Mutating a minibinder against CsgC

The target is the curli assembly protein CsgC from Alcaligenaceae, or possibly one domain of it.

Target sequence: MFIDGNIQVWLEADKAKDNIITPYIRSPVQQTLQYRVRATKEGSHGRSEISQSGTITTQAQQAMALGTMSMNIAPTDTCRIELSLAEGGVFFAMYLLDCPR

Starting binder sequence: RLREIFEDLDGGIEAVEIEFTRPVGPPEIEADPDEGTVRIRTSADAEPVRATIRVRFRDEDGEVVARFETLALPGQEITDTYRFEPR

This is the structural model for those sequences.
């Protein structure tokens, strides 16, 4: 089975609500992955981080949502969103996603 | 609906509100005042559990600083985490 860099990840923002984060994944094969989505902002009062982790079983070529979370991000805050993937508990990929503004 | 309130957390976290789609036992919530973190573990045994989680700053009328929409299918556990590190 060949499962290299053909995994696609992206982020969708809910235009009706500020700063909603819904990461998506699409894999060419069915596989079970451990994931962690981590959003970090740094603002005037300090640094905030939200994360969600779990396990997902992909279906071949099917886009699947990982989960939904949000936090308040001011225009002057820095923002970083990372998605990490592991298979069988072994980390193999990290993706940097654009923050919704 | 279940609501859990934590007071005197480092980083100003005063309350965690959790809403479930059906009555369940208390969620597993861990607060670490020294690190300013809250972890919420949502798990399901026989039937799915859906949680809407709001983390509030200072008190129950305070600003919501984080939100999660979590769905745990039977046999799954989803972990939601909020952390604040003041300057």
């Amino acid at each position: 089975m060949f499962i290299d860099g053909n995994i696609q990840v992206w982020l969708e923002a809910d235009k009706a609500k500020d700063n909603i984060i819904t990461p998506y994944i699409r894999s060419p094969v069915q596989q079970t992955l451990q994931y962690r989505v981590r959003a970090t902002k740094e603002g005037s009062h300090g640094r905030s981080e939200i994360s969600q982790s779990g396990t997902i079983t992909t279906q071949a070529q099917q886009a699947m949502a990982l989960g939904t979370m949000s936090m308040n991000i001011a225009p002057t805050d820095t923002c970083r969103i990372e998605l990490s993937l592991a298979e069988g508990g072994v980390f193999f990929a990290m993706y940097l996603l654009d923050c919704p503004r | 609906r279940l609501r859990e309130i934590f007071e005197d957390l480092d980083g100003g976290i005063e309350a965690v509100e959790i809403e479930f789609t059906r009555p369940v036992g208390p969620p597993e919530i861990e607060a670490d005042p020294d690190e300013g973190t809250v972890r919420i573990r949502t798990s399901a045994d026989a039937e799915p559990v859906r949680a809407t989680i709001r983390v509030r700053f200072r008190d129950e009328d305070g600003e919501v600083v984080a939100r999660f929409e979590t769905l745990a299918l039977p046999g799954q556990e989803i972990t939601d985490t909020y952390r604040f590190e003041p300057r």

All structures here are computed, and every verdict on binding is a prediction drawn from a modelled interface, not a measurement.

Problem: The starting binder is the first template, the best design so far. What does E77Y, in its strand 7, do?

Solution: The modelled interaction gets much weaker. Glutamate and tyrosine both only graze target S53 and G54, so the ring gains nothing, and binder R87 loses a hydrogen bond to the backbone of target S44. These small shifts do not readily explain so large a drop.

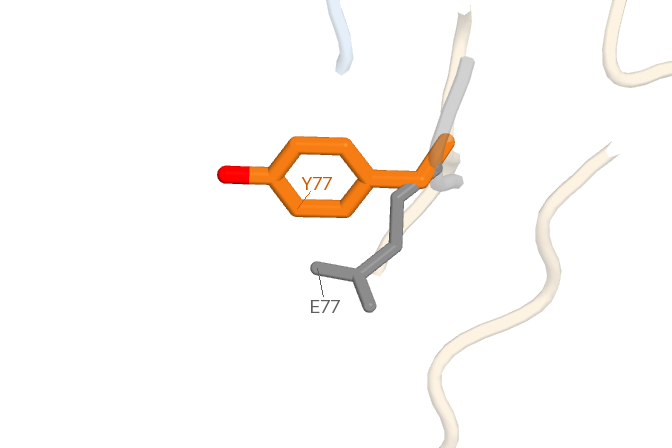
E77Y is shown with no target residue near enough to draw; in the close-ups, old side chains are gray, new ones orange and target residues blue. The close-ups each come from a single predicted structure, whose polar contacts are dashed; the text counts only contacts that most of the models share.

Problem: How does the template respond to E69Q, in strand 6?

Solution: Predicted binding is about the same. Glutamine keeps the backbone hydrogen bond with target T68 and trades packing against that threonine for further hydrogen bonding. The negative charge seems dispensable, and the template keeps E69.

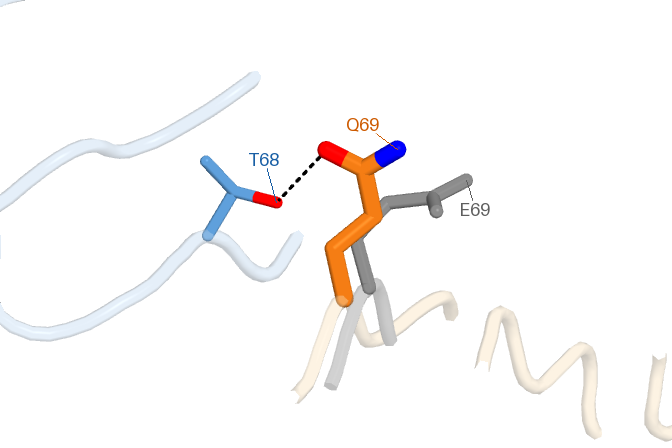
E69Q is shown with target T68.

Problem: What follows from G12A, in a binder loop?

Solution: The design is far less likely to bind, by the model. Neither residue makes lasting contact with the target, so the interface offers no explanation. Glycine allows backbone angles that alanine disfavors, and this loop may need them.

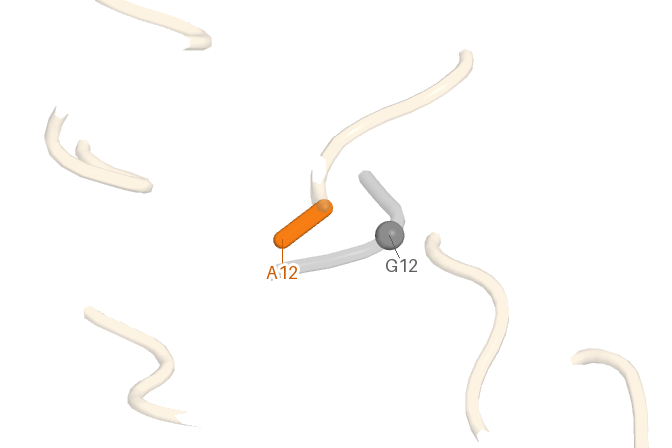
G12A is shown with no target residue in drawing range.

Problem: What happens when E85R reverses a charge in strand 7?

Solution: This is expected to hurt badly. Binder E85 forms a backbone hydrogen bond and a salt bridge with target R47, whereas the mutant cannot be placed on the target with confidence. Replacing an attraction with repulsion between arginines is a plausible cause. E85 stays.

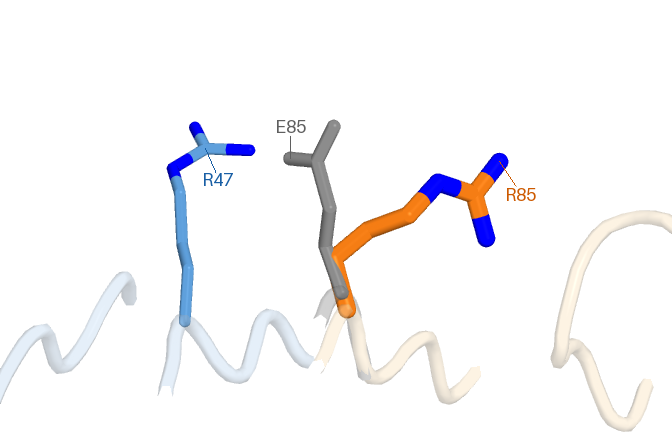
E85R is shown with target R47.

Problem: What is the effect of I78V, which shortens a side chain in strand 7?

Solution: The modelled interaction gets stronger. Valine packs against target Q52 as isoleucine does, and new packing appears elsewhere: binder F57 against target S48, binder D59 against target H45, and binder A66 against target I50. The smaller branched side chain may let the surfaces settle together more closely. I78V is carried into the template.

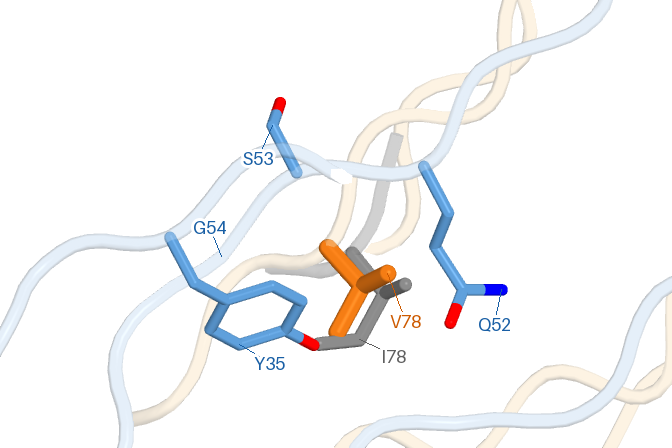
I78V is shown with target Y35, Q52, S53 and G54.

Problem: How does Q76R, also in strand 7, compare with this template?

Solution: The mutation is expected to hurt. Both side chains merely brush target T55. Farther away, binder F57 and D59 lose their packing against target S48 and H45, and binder V65 loses its backbone hydrogen bond with target N72. The long, charged arginine may shift how the binder sits, and the template keeps Q76.

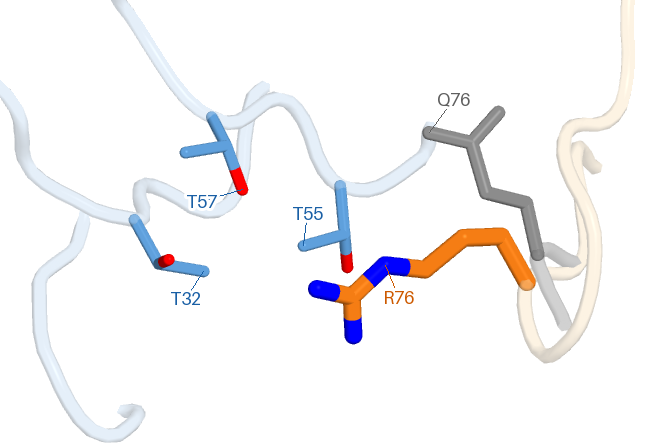
Q76R is shown with target T32, T55 and T57.

Problem: What does Y82W, a larger ring in strand 7, do?

Solution: By the model, the design is more likely to bind. In this template tyrosine only skims target E49 and I50, and so does tryptophan. Some packing even disappears, between binder F57, A66 and F84 and target S48, I50 and H45, respectively. The contacts do not explain the gain, though the larger ring might support the binder's own strands. The template now carries I78V+Y82W.

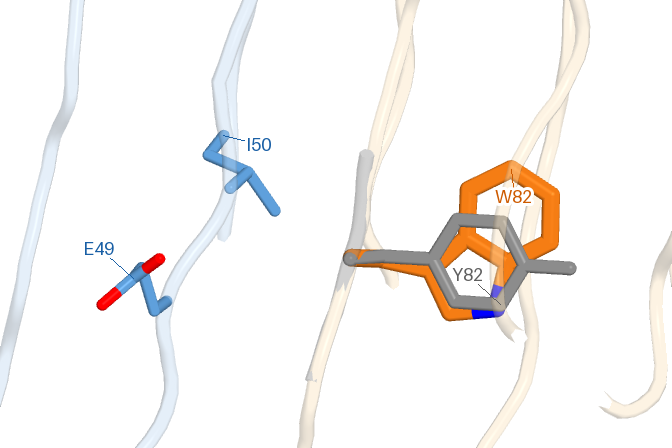
Y82W is shown with target E49 and I50.

Problem: Does F57Y, in strand 5, change the prediction?

Solution: It makes no appreciable difference. Binder F57 has no persistent target contact in this template, and tyrosine finds none either. The added hydroxyl seems tolerated, but the mutation is not kept.

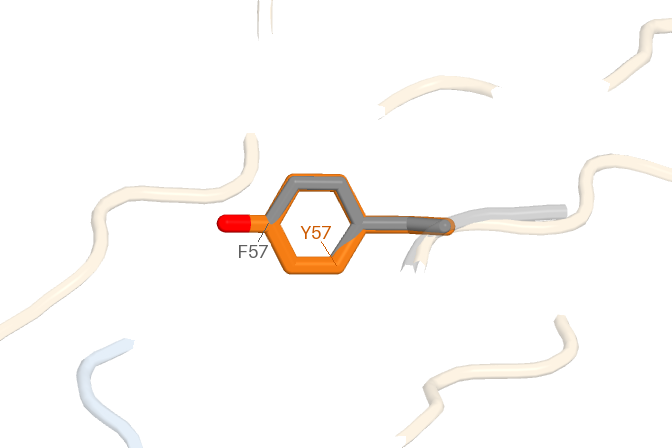
F57Y is shown with no target residue close enough to appear.

Problem: What comes of V64N, a polar replacement in strand 6?

Solution: The modelled interaction holds level. Valine lightly touches target K41, S48 and N72, and asparagine still grazes K41 and N72. Binder E63 loses a backbone hydrogen bond to target N72 at no evident cost, which suggests that this edge of the interface is forgiving. V64 stays.

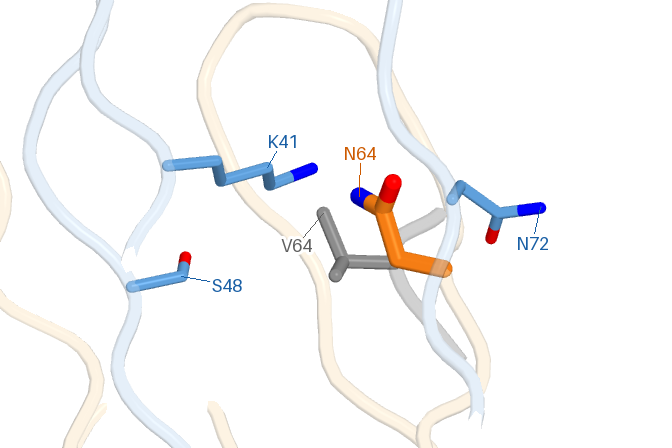
V64N is shown with target K41, S48 and N72.

Problem: How does the template fare with E69V, in strand 6?

Solution: Binding becomes less likely, by the model. Valine retains both the backbone hydrogen bond and the packing with target T68, so no lost contact accounts for this. Since glutamine is tolerated here, the position may prefer a polar side chain to a branched hydrophobic one. The mutation is dropped.

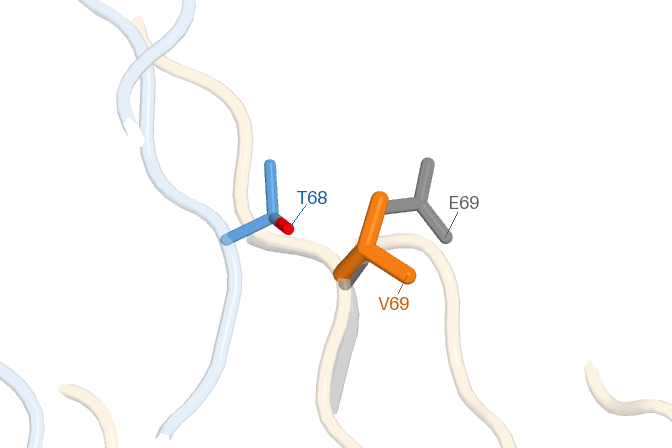
E69V is shown with target T68.

Problem: What happens when V78A trims this strand 7 side chain further?

Solution: The modelled interaction weakens sharply. Alanine gives up valine's packing against target Q52 and only grazes target S53 and G54. Binder R87 gains packing against target H45, while binder E63 loses its bond to target N72. That bond also disappears harmlessly with V64N, so the missing packing at Q52 is the likelier cause. V78 stays.

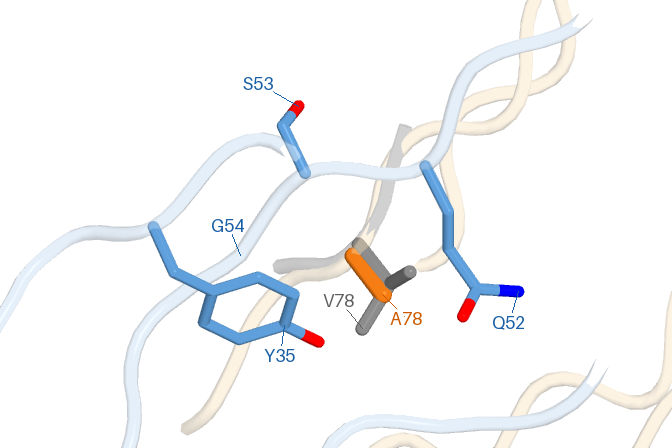
V78A is shown with target Y35, Q52, S53 and G54.

Problem: What is the result of W82V, in strand 7?

Solution: It is expected to hurt a great deal. Valine does pack against target I50, which tryptophan hardly reaches, but binder T81 loses a hydrogen bond to target S51 and binder F84 stops packing against target S48. Taken with Y82W, this suggests that a large ring helps position the surrounding strand. The template keeps W82.

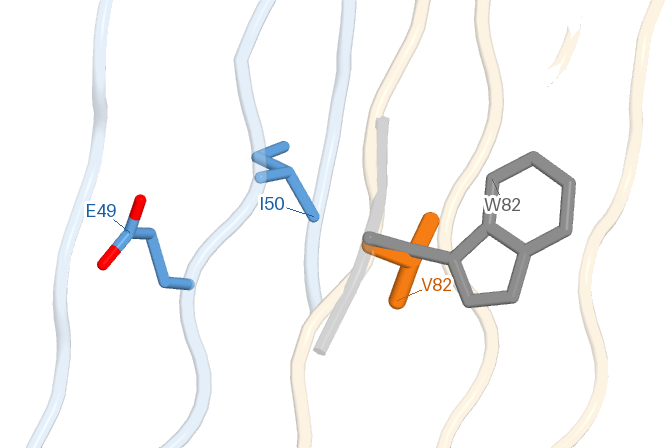
W82V is shown with target E49 and I50.

Problem: How does F68I, which replaces a ring in strand 6, turn out?

Solution: The modelled interaction gets weaker. Phenylalanine packs against target I50 and M69, while isoleucine reaches only I50. Gains elsewhere do not compensate: binder A66 and F84 pack against target I50 and R47, respectively, and binder E69 makes a backbone hydrogen bond to target Q52. The broad ring probably covers this hydrophobic patch better, and F68 stays.

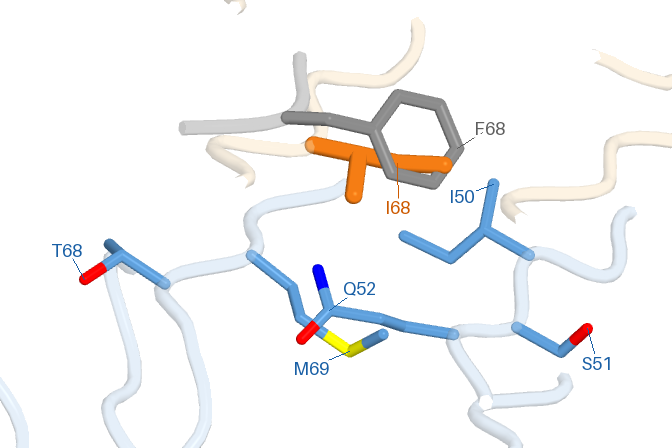
F68I is shown with target I50, S51, Q52, T68 and M69.

Problem: What does V65F do in strand 6?

Solution: The design is about as likely to bind as the template, by the model. Phenylalanine preserves valine's backbone pairing with target N72 and adds further backbone hydrogen bonding there, but its ring finds no packing partner on the target. This position appears to work through its main chain. V65 is retained.

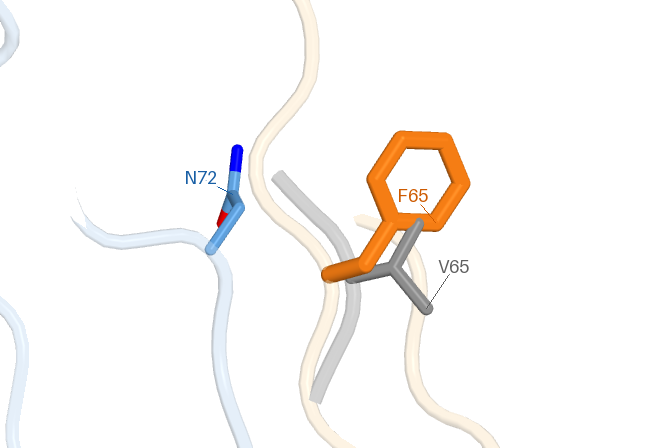
V65F is shown with target N72.

Problem: What is the effect of T81F, in strand 7?

Solution: It is expected neither to help nor to hurt. The backbone hydrogen bond with target S51 survives, while threonine's side-chain bond to that serine gives way to ring packing against target E49. The loss and gain may balance, and the template keeps T81.

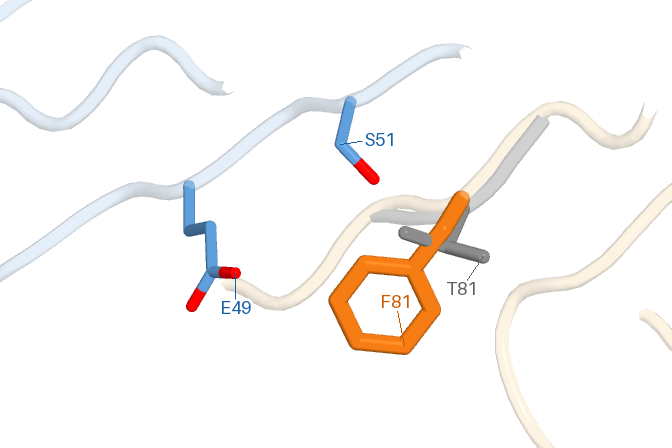
T81F is shown with target E49 and S51.

Problem: How does the small polar replacement V78S fare in strand 7?

Solution: The model makes binding far less likely. Like alanine, serine fails to pack against target Q52 and just brushes target S53 and G54, and binder E63 again loses its bond to target N72. The hydroxyl finds no target partner, which supports a need for some nonpolar bulk here. V78 stays.

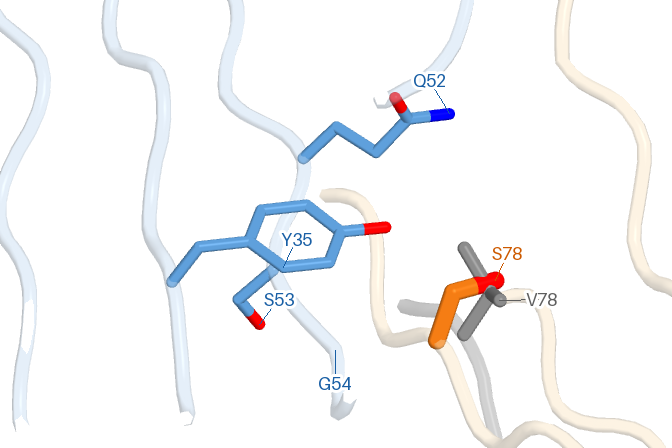
V78S is shown with target Y35, Q52, S53 and G54.

Problem: What follows from E69D, a shorter acid in strand 6?

Solution: The modelled interaction is essentially unchanged. Aspartate keeps the backbone hydrogen bond with target T68 but no longer packs against it. With glutamate, glutamine and aspartate comparable and valine worse, polarity seems to matter more than length or charge. The template keeps E69.

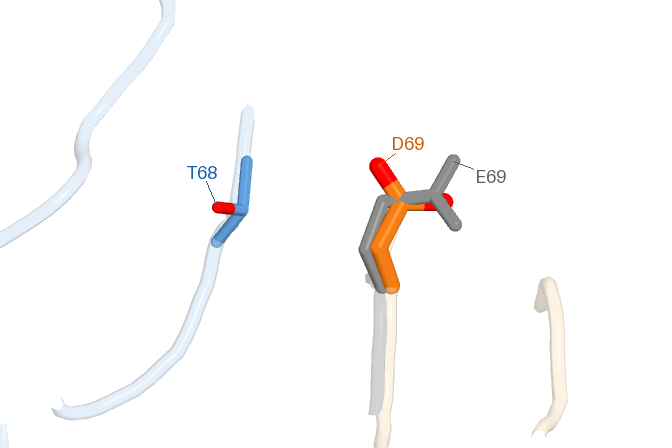
E69D is shown with target T68.

Problem: What happens with T79V, which swaps a hydroxyl for a methyl group in strand 7?

Solution: The prediction stays about level. Threonine and valine have similar shapes and both suit strands, and each makes the same backbone hydrogen bond with target S53. The hydroxyl appears unnecessary, though the mutation is not adopted.

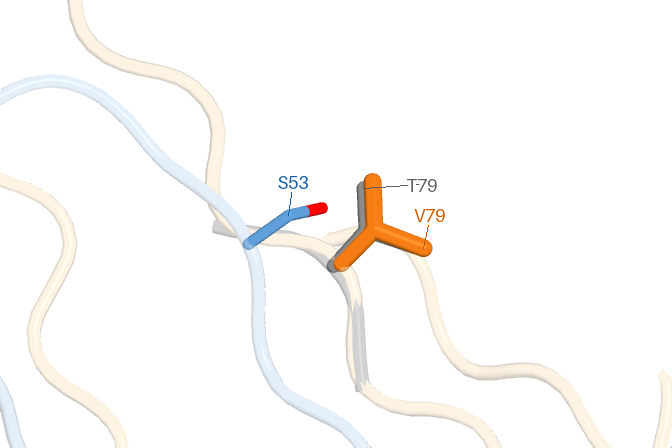
T79V is shown with target S53.

The best design overall is I78V+Y82W. It is predicted to bind far better than the starting binder, and its interface is modelled with confidence.

Final binder sequence: RLREIFEDLDGGIEAVEIEFTRPVGPPEIEADPDEGTVRIRTSADAEPVRATIRVRFRDEDGEVVARFETLALPGQEVTDTWRFEPR

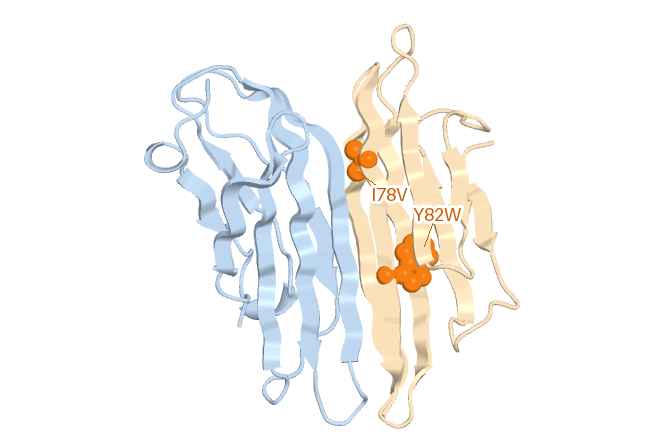
The whole final complex is shown with the target pale blue, the binder pale orange, and the side chains changed from the start as orange spheres.

The predictions favor a binder that pairs backbone to backbone with the target's strands. In strand 6, binder V65, R67 and E69 pair with target N72, S70 and T68. In strand 7, binder T79, T81, R83 and E85 pair with target S53, S51, E49 and R47, and the loop residue R87 continues the pairing to target H45. Binder positions 65, 79 and 81 tolerate the nonpolar replacements tried, while 69 favors a polar side chain.

Among the side chains, the model favors phenylalanine at binder 68, covering target I50 and M69, and valine at 78, against target Q52. Binder T70 and D80 also hydrogen bond to Q52, and F84 packs against target S48, though none of these is varied. Position 82 does best with a large aromatic, despite little direct contact. At 85, glutamate is favored over arginine opposite target R47, although the final model lacks their salt bridge and places binder R83 near that same positive charge.

The predictions argue most strongly against alanine or serine at binder 78, valine at 82, arginine at 85, tyrosine at 77 and alanine in place of loop G12. They also disfavor isoleucine at 68, valine at 69 and arginine at 76. Positions that scarcely meet the target can still matter greatly to predicted binding.